# Binder surface notes: a three-helix minibinder on a magnesium-dependent phosphatase

The surface covered here is mostly greasy. Helices, strand ends and loops of the target bring phenylalanine, leucine, isoleucine and valine side chains together, with acidic residues along one helical edge. The target is a magnesium-dependent phosphatase from lamiids, and the sequence shown may be only one domain of it. The binder is a 63-residue minibinder.

Every structure and every outcome on this page is computed; no experiment has tested any of them.

Target sequence: MGDEKVKNEAMEIMGLFQVLPRLVVFDLDYTLWPFYCECRSKNEKPSMYPQAKGILHAFKDKGVNVAIASRSPTPDIANAFLQKLEIKSMFVAQEIFSSWTHKTEHFQKINRKTAVPYNEMLFFDDENRNIQAVKSLFVNCSKHSVDSNNYITCQSRSNKCYMQILEIHIVS

Starting binder sequence: VARLWRRLLRRIDPESRFLRRVFAFLAEFNEARGGTLSEDDLRRIRRLLRRIHERYLRAARRR

Folding the sequences together gives this model.
């Protein structure tokens, strides 16, 4: 209902772009929903941020694949919530596991499963250490946390230069 | 008044910033790959983002 209107409006925006990424990779905790899964009961009913579900549907309907990269220590809870929210099947890859590499391994697995070059991916995460680790793979990154300076916000005026550097390093 | 608005934005602001950043980054990706957005396109994007945000702000507040 509200999700359908959000989807349609998001699709209208996406329709104004000539080029969309092939894949968008999402964190889970404090990205799609406002909590840490390990602090929740597997049997409870989760809720997402209000606009997130409609935006996911818009990506799918525009032919942009979506995937998950999450360092949650409780993948069983995360997967149960994805199923209860009826969004699990939307993701072409669901890499949910604890890792000391700050998501480098997550992205290597996503790349192998999807065959999408890193420079055709966008990544949204609220933690700088994950962003820094994934940048070593030349993934286009955006940080969305309010509590810290966003590298993408600071680079918005020089984004062409940053994106050009990423393309040069990830020639495929 | 400003204090109240800051509290409302804090509860919604991560969602609002996420929404704007998703489409801002998509626009940046588009430009980096040779795409263009006119001033009219940017105004339309802003209006649509405002509509999405206001829809959920109204839903989140009780009447």
């Amino acid at each position: 209902m509200g999700d359908e209107k959000v989807k349609n409006e998001a699709m209208e925006i996406m329709g104004l772009f000539q080029v969309l990424p092939r894949l968008v990779v999402f964190d889970l905790d404090y990205t799609l929903w406002p909590f840490y899964c390990e602090c929740r009961s597997k049997n409870e009913k989760p809720s997402m941020y209000p606009q997130a579900k409609g935006i996911l549907h818009a990506f799918k309907d525009k032919g942009v694949n979506v995937a998950i990269a999450s360092r949650s220590p409780t993948p069983d809870i995360a997967n149960a919530f994805l199923q209860k929210l009826e969004i699990k099947s939307m993701f072409v890859a669901q890499e949910i596991f604890s890792s000391w590499t700050h998501k480098t391994e997550h992205f290597q697995k996503i790349n192998r499963k999807t065959a999408v070059p890193y420079n055709e991916m966008l990544f949204f995460d609220d933690e700088n250490r994950n962003i820094q680790a994934v940048k070593s793979l030349f993934v286009n990154c955006s940080k969305h946390s309010v509590d810290s300076n966003n590298y993408i916000t600071c680079q918005s005026r020089s984004n062409k230069c940053y994106m050009q550097i990423l393309e040069i390093h990830i020639v495929s | 008044v400003a204090r109240l608005w800051r509290r409302l934005l804090r509860r919604i602001d991560p969602e609002s910033r996420f929404l704007r950043r998703v489409f801002a980054f998509l626009a940046e990706f588009n430009e980096a790959r040779g795409g263009t957005l006119s001033e009219d396109d940017l105004r339309r994007i802003r209006r649509l983002l405002r509509r999405i945000h206001e829809r959920y702000l109204r839903a989140a507040r009780r009447r």

In the starting model, the binder's second helix crosses the greasy patch. Its Phe18, Val22, Leu26 and Phe29 meet target residues including Phe26, Phe59, Leu122 and Pro21. The third helix lies along the target's first helix, with Ile45 and Leu48 on Ile13, and Arg44 and Arg55 paired with Glu12 and Glu9. Each variant below is compared with the parent sequence, the best design so far.

## 1. p.Glu31Tyr and p.Asp41Val

The binder's Glu31, on helix 2, only grazes the target's Lys160. Asp41, on helix 3, has similarly slight contact with the target's Leu16.

In terms of binding the target, the pair presumably makes the binder far inferior to the parent sequence, which stays unchanged. The model finds no reliable placement for either new side chain. Both edits remove a negative charge, which may matter, but such slight contacts hardly explain so large a loss.

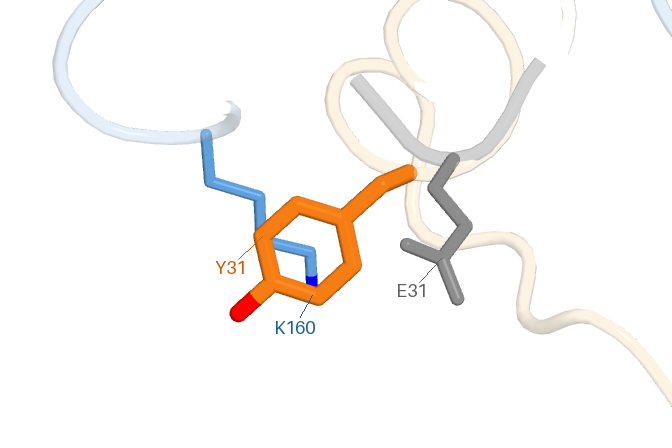
Close-up of p.Glu31Tyr laid onto the earlier design's pose, with the old side chain gray, the new one orange and the target's Lys160 blue. Only one of the repeated predictions is pictured each time, with dashes for its possible hydrogen bonds; only those that persist from model to model count as bonds in the text.

## 2. p.Phe29Gln and p.Ile45Arg

Phe29, on helix 2, rests against the target's Val19, Leu20, Pro21 and Leu122. Ile45, on helix 3, sits against the target's Ile13, Leu16 and Phe17.

For this variant, the interface with the target is predicted to bind much worse, and the parent sequence stands. No trustworthy pose emerges. The likely reason is polarity: both edits put polar or charged groups where the target is apolar.

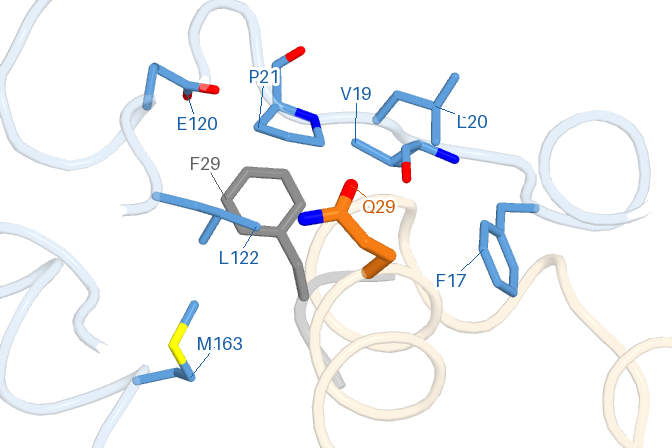
Close-up of p.Phe29Gln laid onto the earlier design's pose, near the target's Phe17, Val19, Leu20, Pro21, Glu120, Leu122 and Met163.

## 3. p.Leu37Ala and p.Ile45Phe

Leu37, in the loop before helix 3, touches the target's Leu16 and Phe17. Ile45 shares those two neighbors and also reaches the target's Ile13.

From what the model says, the pair likely diminishes binding by a large margin, so the parent sequence is kept. Again the binding pose is unresolved. Both new residues are apolar, so size is the likelier issue: alanine fills less space than leucine, and phenylalanine needs more than isoleucine. Which edit matters more is unclear.

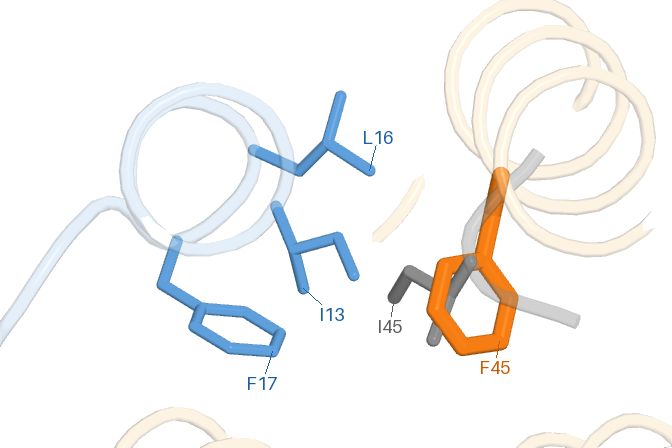
Close-up of p.Ile45Phe, with the target's Ile13, Leu16 and Phe17.

## 4. p.Arg44Gln and p.Ile45Leu

Arg44, on helix 3, forms a salt bridge with the target's Glu12 and lies against its Leu16. Ile45 still contacts the target's Ile13, Leu16 and Phe17.

Taken together, the two edits appear to disfavor binding strongly in the model; the parent sequence remains. Gln44 keeps Leu16 but loses the salt bridge, while Leu45 loses Phe17. The pose shifts, and the binder's Arg51 now pairs with Glu12. The loss of charge at 44 may contribute, though Arg51 partly replaces it.

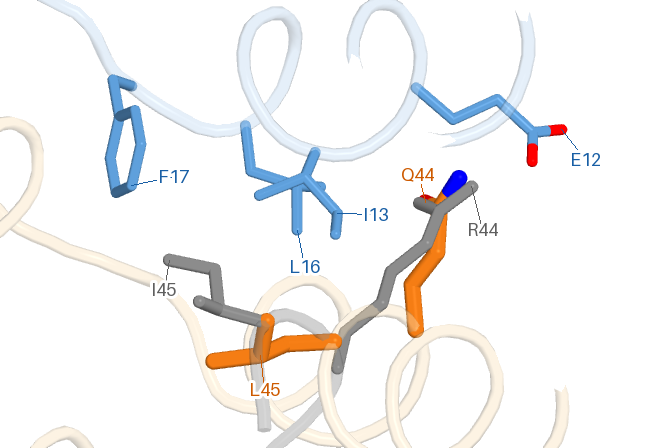
Close-up of p.Ile45Leu and p.Arg44Gln, with the target's Glu12, Ile13, Leu16 and Phe17.

## 5. p.Gly35Val and p.Tyr56Phe

Gly35, in the loop after helix 2, comes just within reach of the target's Gln18. Tyr56, on helix 3, covers the target's Pro50 and Gln51.

For this pair, predicted binding to the target is far lower, and the parent sequence does not change. Val35 settles against Gln18, but Phe56 has no lasting target contact. The binder also moves, and its Phe18 loses the target's Phe26. Losing tyrosine's polar hydroxyl may weaken the fit near Gln51, but the larger valine could equally be involved.

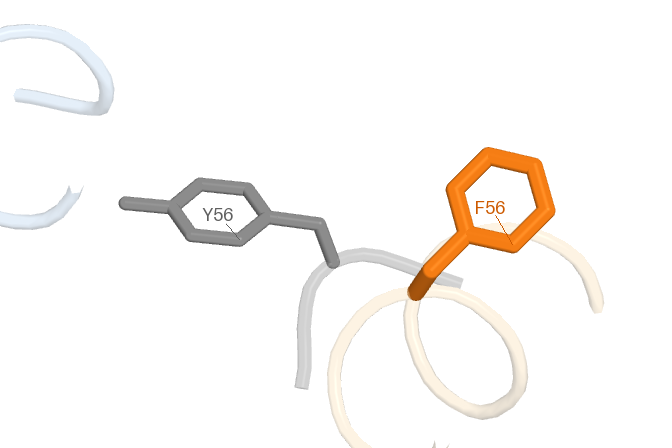
Close-up of p.Tyr56Phe, with the old binder laid onto the new pose and no target residue close enough to be drawn.

## 6. p.Glu15Arg and p.Arg21Ala

Glu15, in the loop before helix 2, touches the target's Tyr49 and Pro50. Arg21, on helix 2, lies against the target's Lys143 and His144, and its side chain hydrogen-bonds to the backbone of Lys143.

The modelled verdict on the pair is unchanged binding, so neither edit is carried forward. Arg15 holds no steady contact, while Ala21 meets the target's Phe124 and Leu166 in a shifted pose. These apolar contacts may offset what is lost.

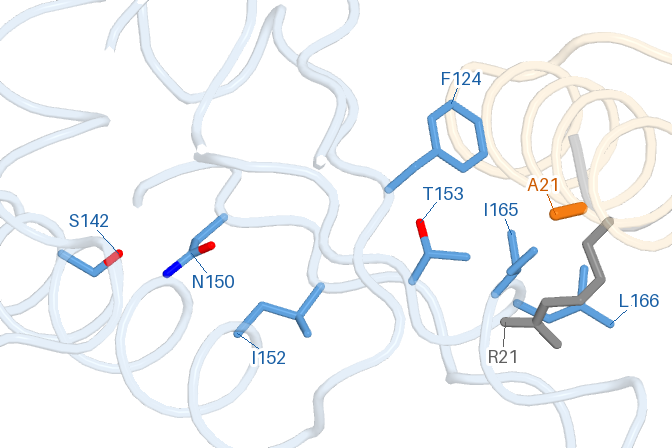
Close-up of p.Arg21Ala, with the target's Phe124, Ser142, Asn150, Ile152, Thr153, Ile165 and Leu166.

## 7. p.Phe29Val and p.Arg33Thr

Phe29 has the apolar neighbors described above. Arg33, one helical turn along, touches the target's Val19, hydrogen-bonds through its side chain to the backbone of Asn119 and forms a salt bridge with Glu120.

In terms of binding the target, this pair presumably makes the binder far inferior to the parent sequence, which is retained. The model cannot place the variant with confidence. Valine is apolar but lacks the aromatic ring, as glutamine did, so the bulk of Phe29 probably matters. The lost charge at 33 may add to the damage.

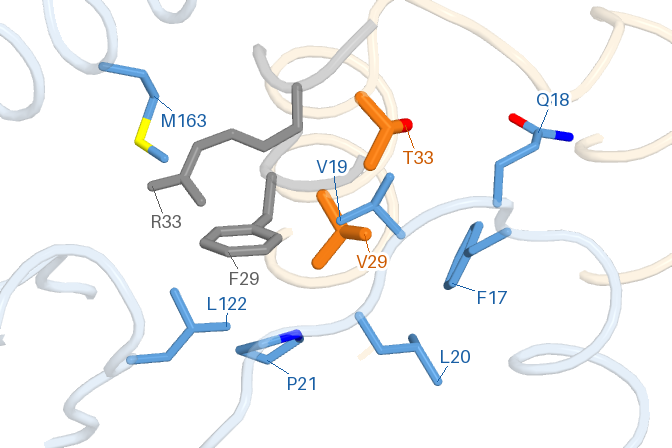
Close-up of p.Phe29Val and p.Arg33Thr laid onto the earlier design's pose, with the target's Phe17, Gln18, Val19, Leu20, Pro21, Leu122 and Met163.

## 8. p.Phe23Val and p.Arg51Asn

Phe23, on helix 2, meets the target's Ala10, Ile13 and Met14. Arg51, on helix 3, lies against the target's Glu9.

For this variant, the interface with the target is predicted to bind no differently, and the parent sequence stays as it is. Val23 keeps only Ile13, and Asn51 has no steady contact. In the shifted pose, the binder's Glu31 gains a hydrogen bond to the target's Tyr162. Val23 is still apolar, which may be enough here.

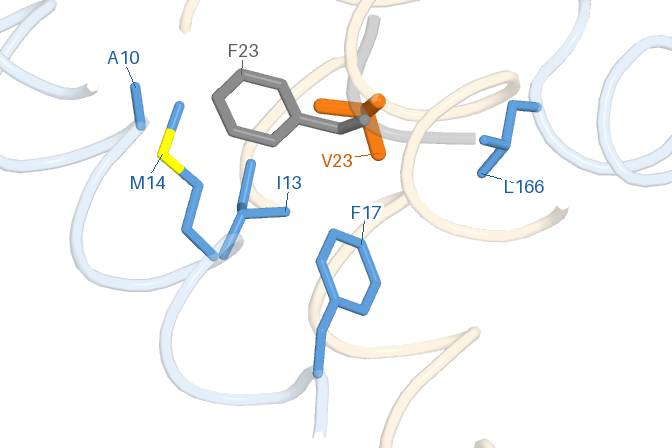
Close-up of p.Phe23Val, with the target's Ala10, Ile13, Met14, Phe17 and Leu166.

## 9. p.Pro14Glu and p.Leu37Val

Pro14, in the loop between helices 1 and 2, has no steady target contact. Leu37 touches the target's Leu16 and Phe17.

From what the model says, the pair likely enhances binding, and both edits enter the parent sequence. Glu14 still touches nothing, and Val37 keeps only Phe17. Elsewhere, the binder's Phe18 gains the target's Leu32, while Phe29 loses Leu122. These mixed changes do not explain the gain, and the two edits' shares cannot be separated.

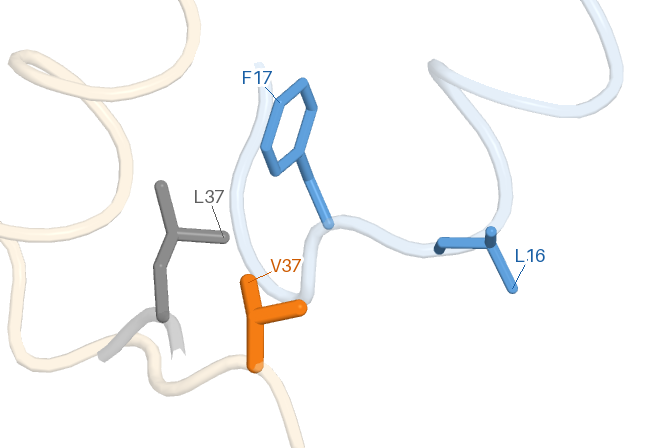
Close-up of p.Leu37Val, with the target's Leu16 and Phe17.

## 10. p.Asn30Gln and p.Thr36Pro

Asn30, on helix 2, lies against the target's Phe17, and its side chain hydrogen-bonds to the backbone of Gln18 and Val19. Thr36, in the following loop, hydrogen-bonds to Gln18, including through its own backbone.

Taken together, these edits appear to disfavor binding strongly in the model, so the parent sequence is unchanged. No dependable pose is found. Proline lacks threonine's polar hydroxyl and has less capacity for backbone hydrogen bonding, a plausible source of the loss.

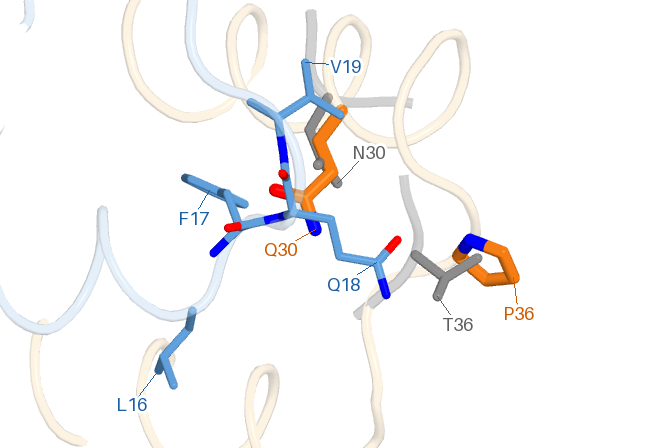
Close-up of p.Asn30Gln and p.Thr36Pro laid onto the earlier design's pose, with the target's Leu16, Phe17, Gln18 and Val19.

## 11. p.Glu14Ser and p.Phe18Leu

Glu14 makes no steady contact. Phe18, near the start of helix 2, fits among the target's Phe26, Leu32, Ala52 and Ile55.

For this pair, predicted binding to the target is far lower, and the parent sequence holds. Ser14 gains the target's Tyr49, but Leu18 keeps only Ala52 and Ile55. Leucine is apolar yet smaller and without a ring, so it probably fills this pocket less well.

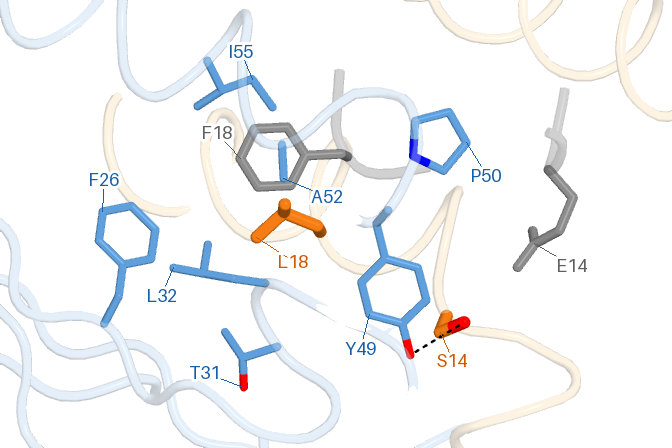
Close-up of p.Phe18Leu and p.Glu14Ser, with the target's Phe26, Thr31, Leu32, Tyr49, Pro50, Ala52 and Ile55.

## 12. p.Phe18Asn and p.Asp41Ile

Phe18 occupies the same apolar pocket. Asp41 now lies against the target's Leu16.

The modelled verdict on the pair is greatly reduced binding; the parent sequence stays. The complex has no well-defined predicted pose. Asparagine is small and polar, a likely mismatch for the pocket, although the effect of Ile41 is not isolated.

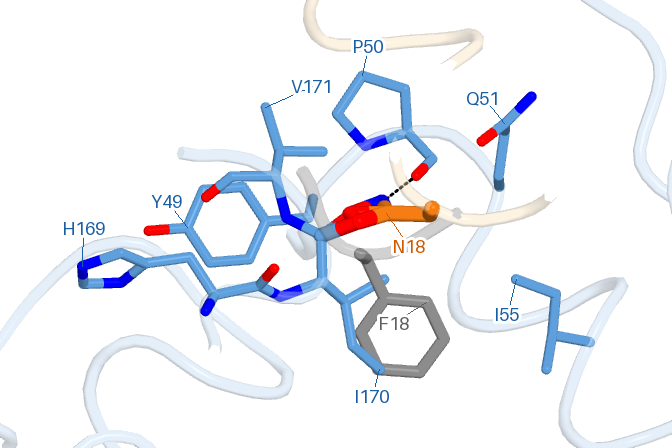
Close-up of p.Phe18Asn, with the target's Tyr49, Pro50, Gln51, Ile55, His169, Ile170 and Val171.

## 13. p.Glu15Ser and p.Asn30Gln

Glu15 now barely reaches the target's Pro50. Asn30 still contacts Phe17 and hydrogen-bonds to the backbone of Gln18 and Val19.

In terms of binding the target, the pair presumably makes the binder superior to the parent sequence, and both edits are carried forward. Ser15 changes little locally. Gln30 keeps the earlier contacts and adds the side chain of Gln18, perhaps because it is longer. Some contacts elsewhere disappear, including Val37 with Phe17. Since Gln30 is accepted here, Pro36 becomes the stronger suspect in the earlier pairing.

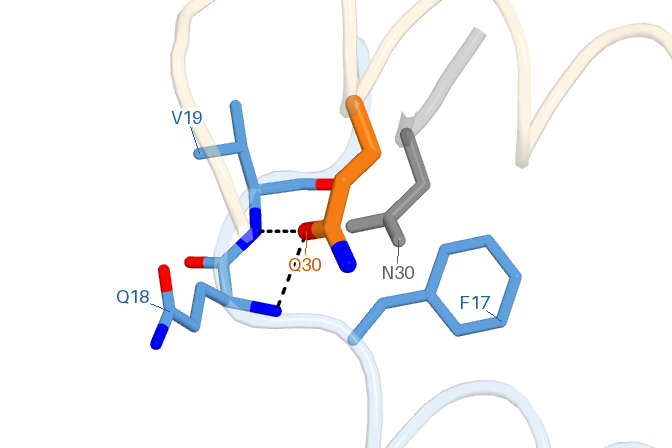
Close-up of p.Asn30Gln, with the target's Phe17, Gln18 and Val19.

## 14. p.Arg33Gln and p.Asp41Thr

Arg33 touches the target's Val19 and hydrogen-bonds to the backbone of Asn119. Asp41 again only skims Leu16.

For this variant, the interface with the target is predicted to bind much worse, leaving the parent sequence in place. Yet Gln33 keeps both contacts, and Thr41 gains Leu16. The binder's Phe18 loses Phe26 as the pose shifts. The local contacts do not explain the size of the drop; lost charge at either position is only a possibility.

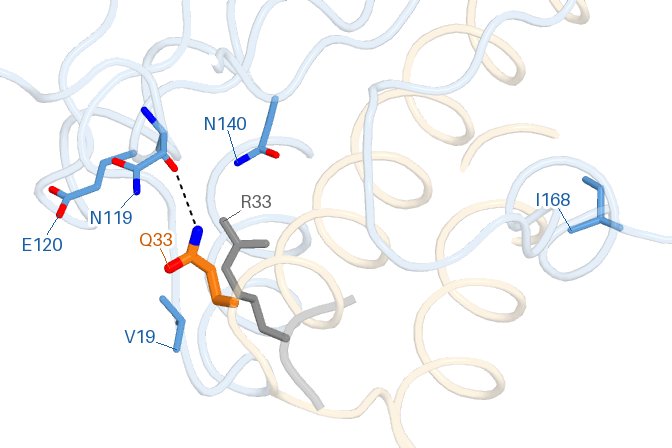
Close-up of p.Arg33Gln, with the target's Val19, Asn119, Glu120, Asn140 and Ile168.

## 15. p.Leu8Ala and p.Val22Ala

Leu8, on helix 1, is at the margin of contact with the target's Phe17. Val22, on helix 2, sits against the target's Ile55, Phe59 and Phe124.

From what the model says, the pair likely diminishes binding substantially, and the parent sequence is kept. The pose is not predicted reliably. Alanine offers less apolar surface, a probable handicap at 22, though the edit at 8 may also contribute.

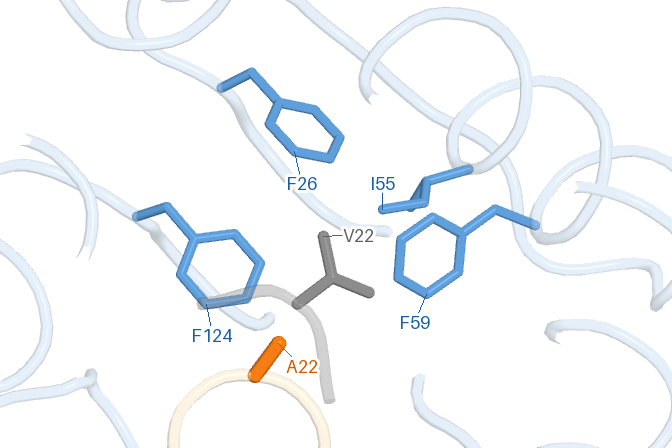
Close-up of p.Val22Ala, with the target's Phe26, Ile55, Phe59 and Phe124.

## 16. p.Leu8Gly and p.Arg17Met

Leu8 has the same marginal contact with Phe17. Arg17, at the start of helix 2, lies against the target's Tyr49.

Taken together, the edits appear to disfavor binding in the model, a plain loss, so the parent sequence stands. Gly8 has no steady contact, whereas Met17 keeps Tyr49 and adds His144. The binder's Trp5 also gains Phe17. The contacts therefore leave the loss unexplained.

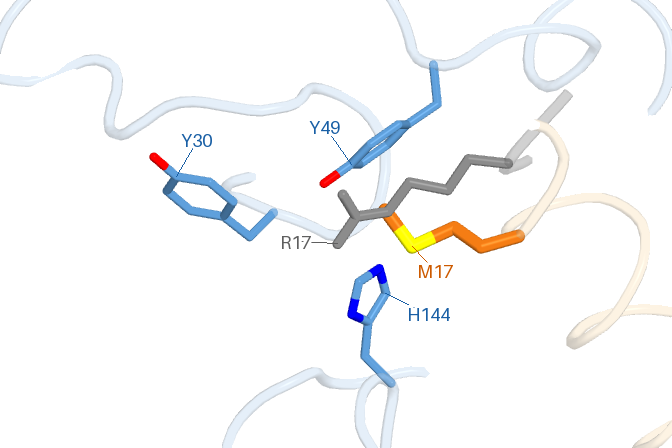
Close-up of p.Arg17Met, with the target's Tyr30, Tyr49 and His144.

## The best design

The best design carries p.Pro14Glu, p.Glu15Ser, p.Asn30Gln and p.Leu37Val. It is predicted to bind far better than the starting design.

Final binder sequence: VARLWRRLLRRIDESSRFLRRVFAFLAEFQEARGGTVSEDDLRRIRRLLRRIHERYLRAARRR

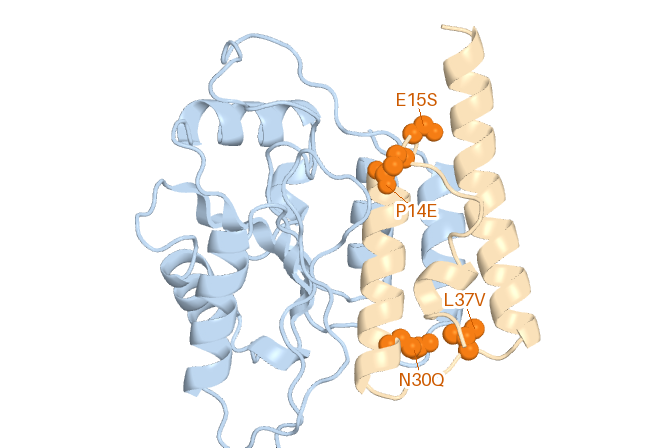
The whole final complex, with the target pale blue, the binder pale orange and the side chains that differ from the start shown as orange spheres.

## What this target wants from a binder

The predictions favor a large aromatic at position 18, amid the target's Phe26, Leu32, Ala52 and Ile55, and another at 29, against Val19, Leu20 and Pro21. Smaller or polar replacements at both positions accompany large losses. Val22 and Ile45 also look worth keeping: every variant that changes either one fares far worse, always with a second edit present.

At position 30, a side-chain amide suits the exposed backbone of Gln18 and Val19, and glutamine is compatible with the better design. Keeping Thr36 beside it is prudent. A positive charge at 33 is favored with less certainty, as is one at 44, facing Glu12. Arg55 pairs with Glu9 in the final model, but no variant tests it.

Some positions look more forgiving. Valine at 23 and asparagine at 51 are tolerated together, as are arginine at 15 and alanine at 21. Valine at 37 belongs to an improved pair, while alanine there appears only in a poor one.

The main things to avoid are polar groups in the greasy patch and undersized side chains at 18 and 29. Caution also applies to replacing Asp41 or Leu8, whose variants all lose predicted binding for reasons the contacts do not settle.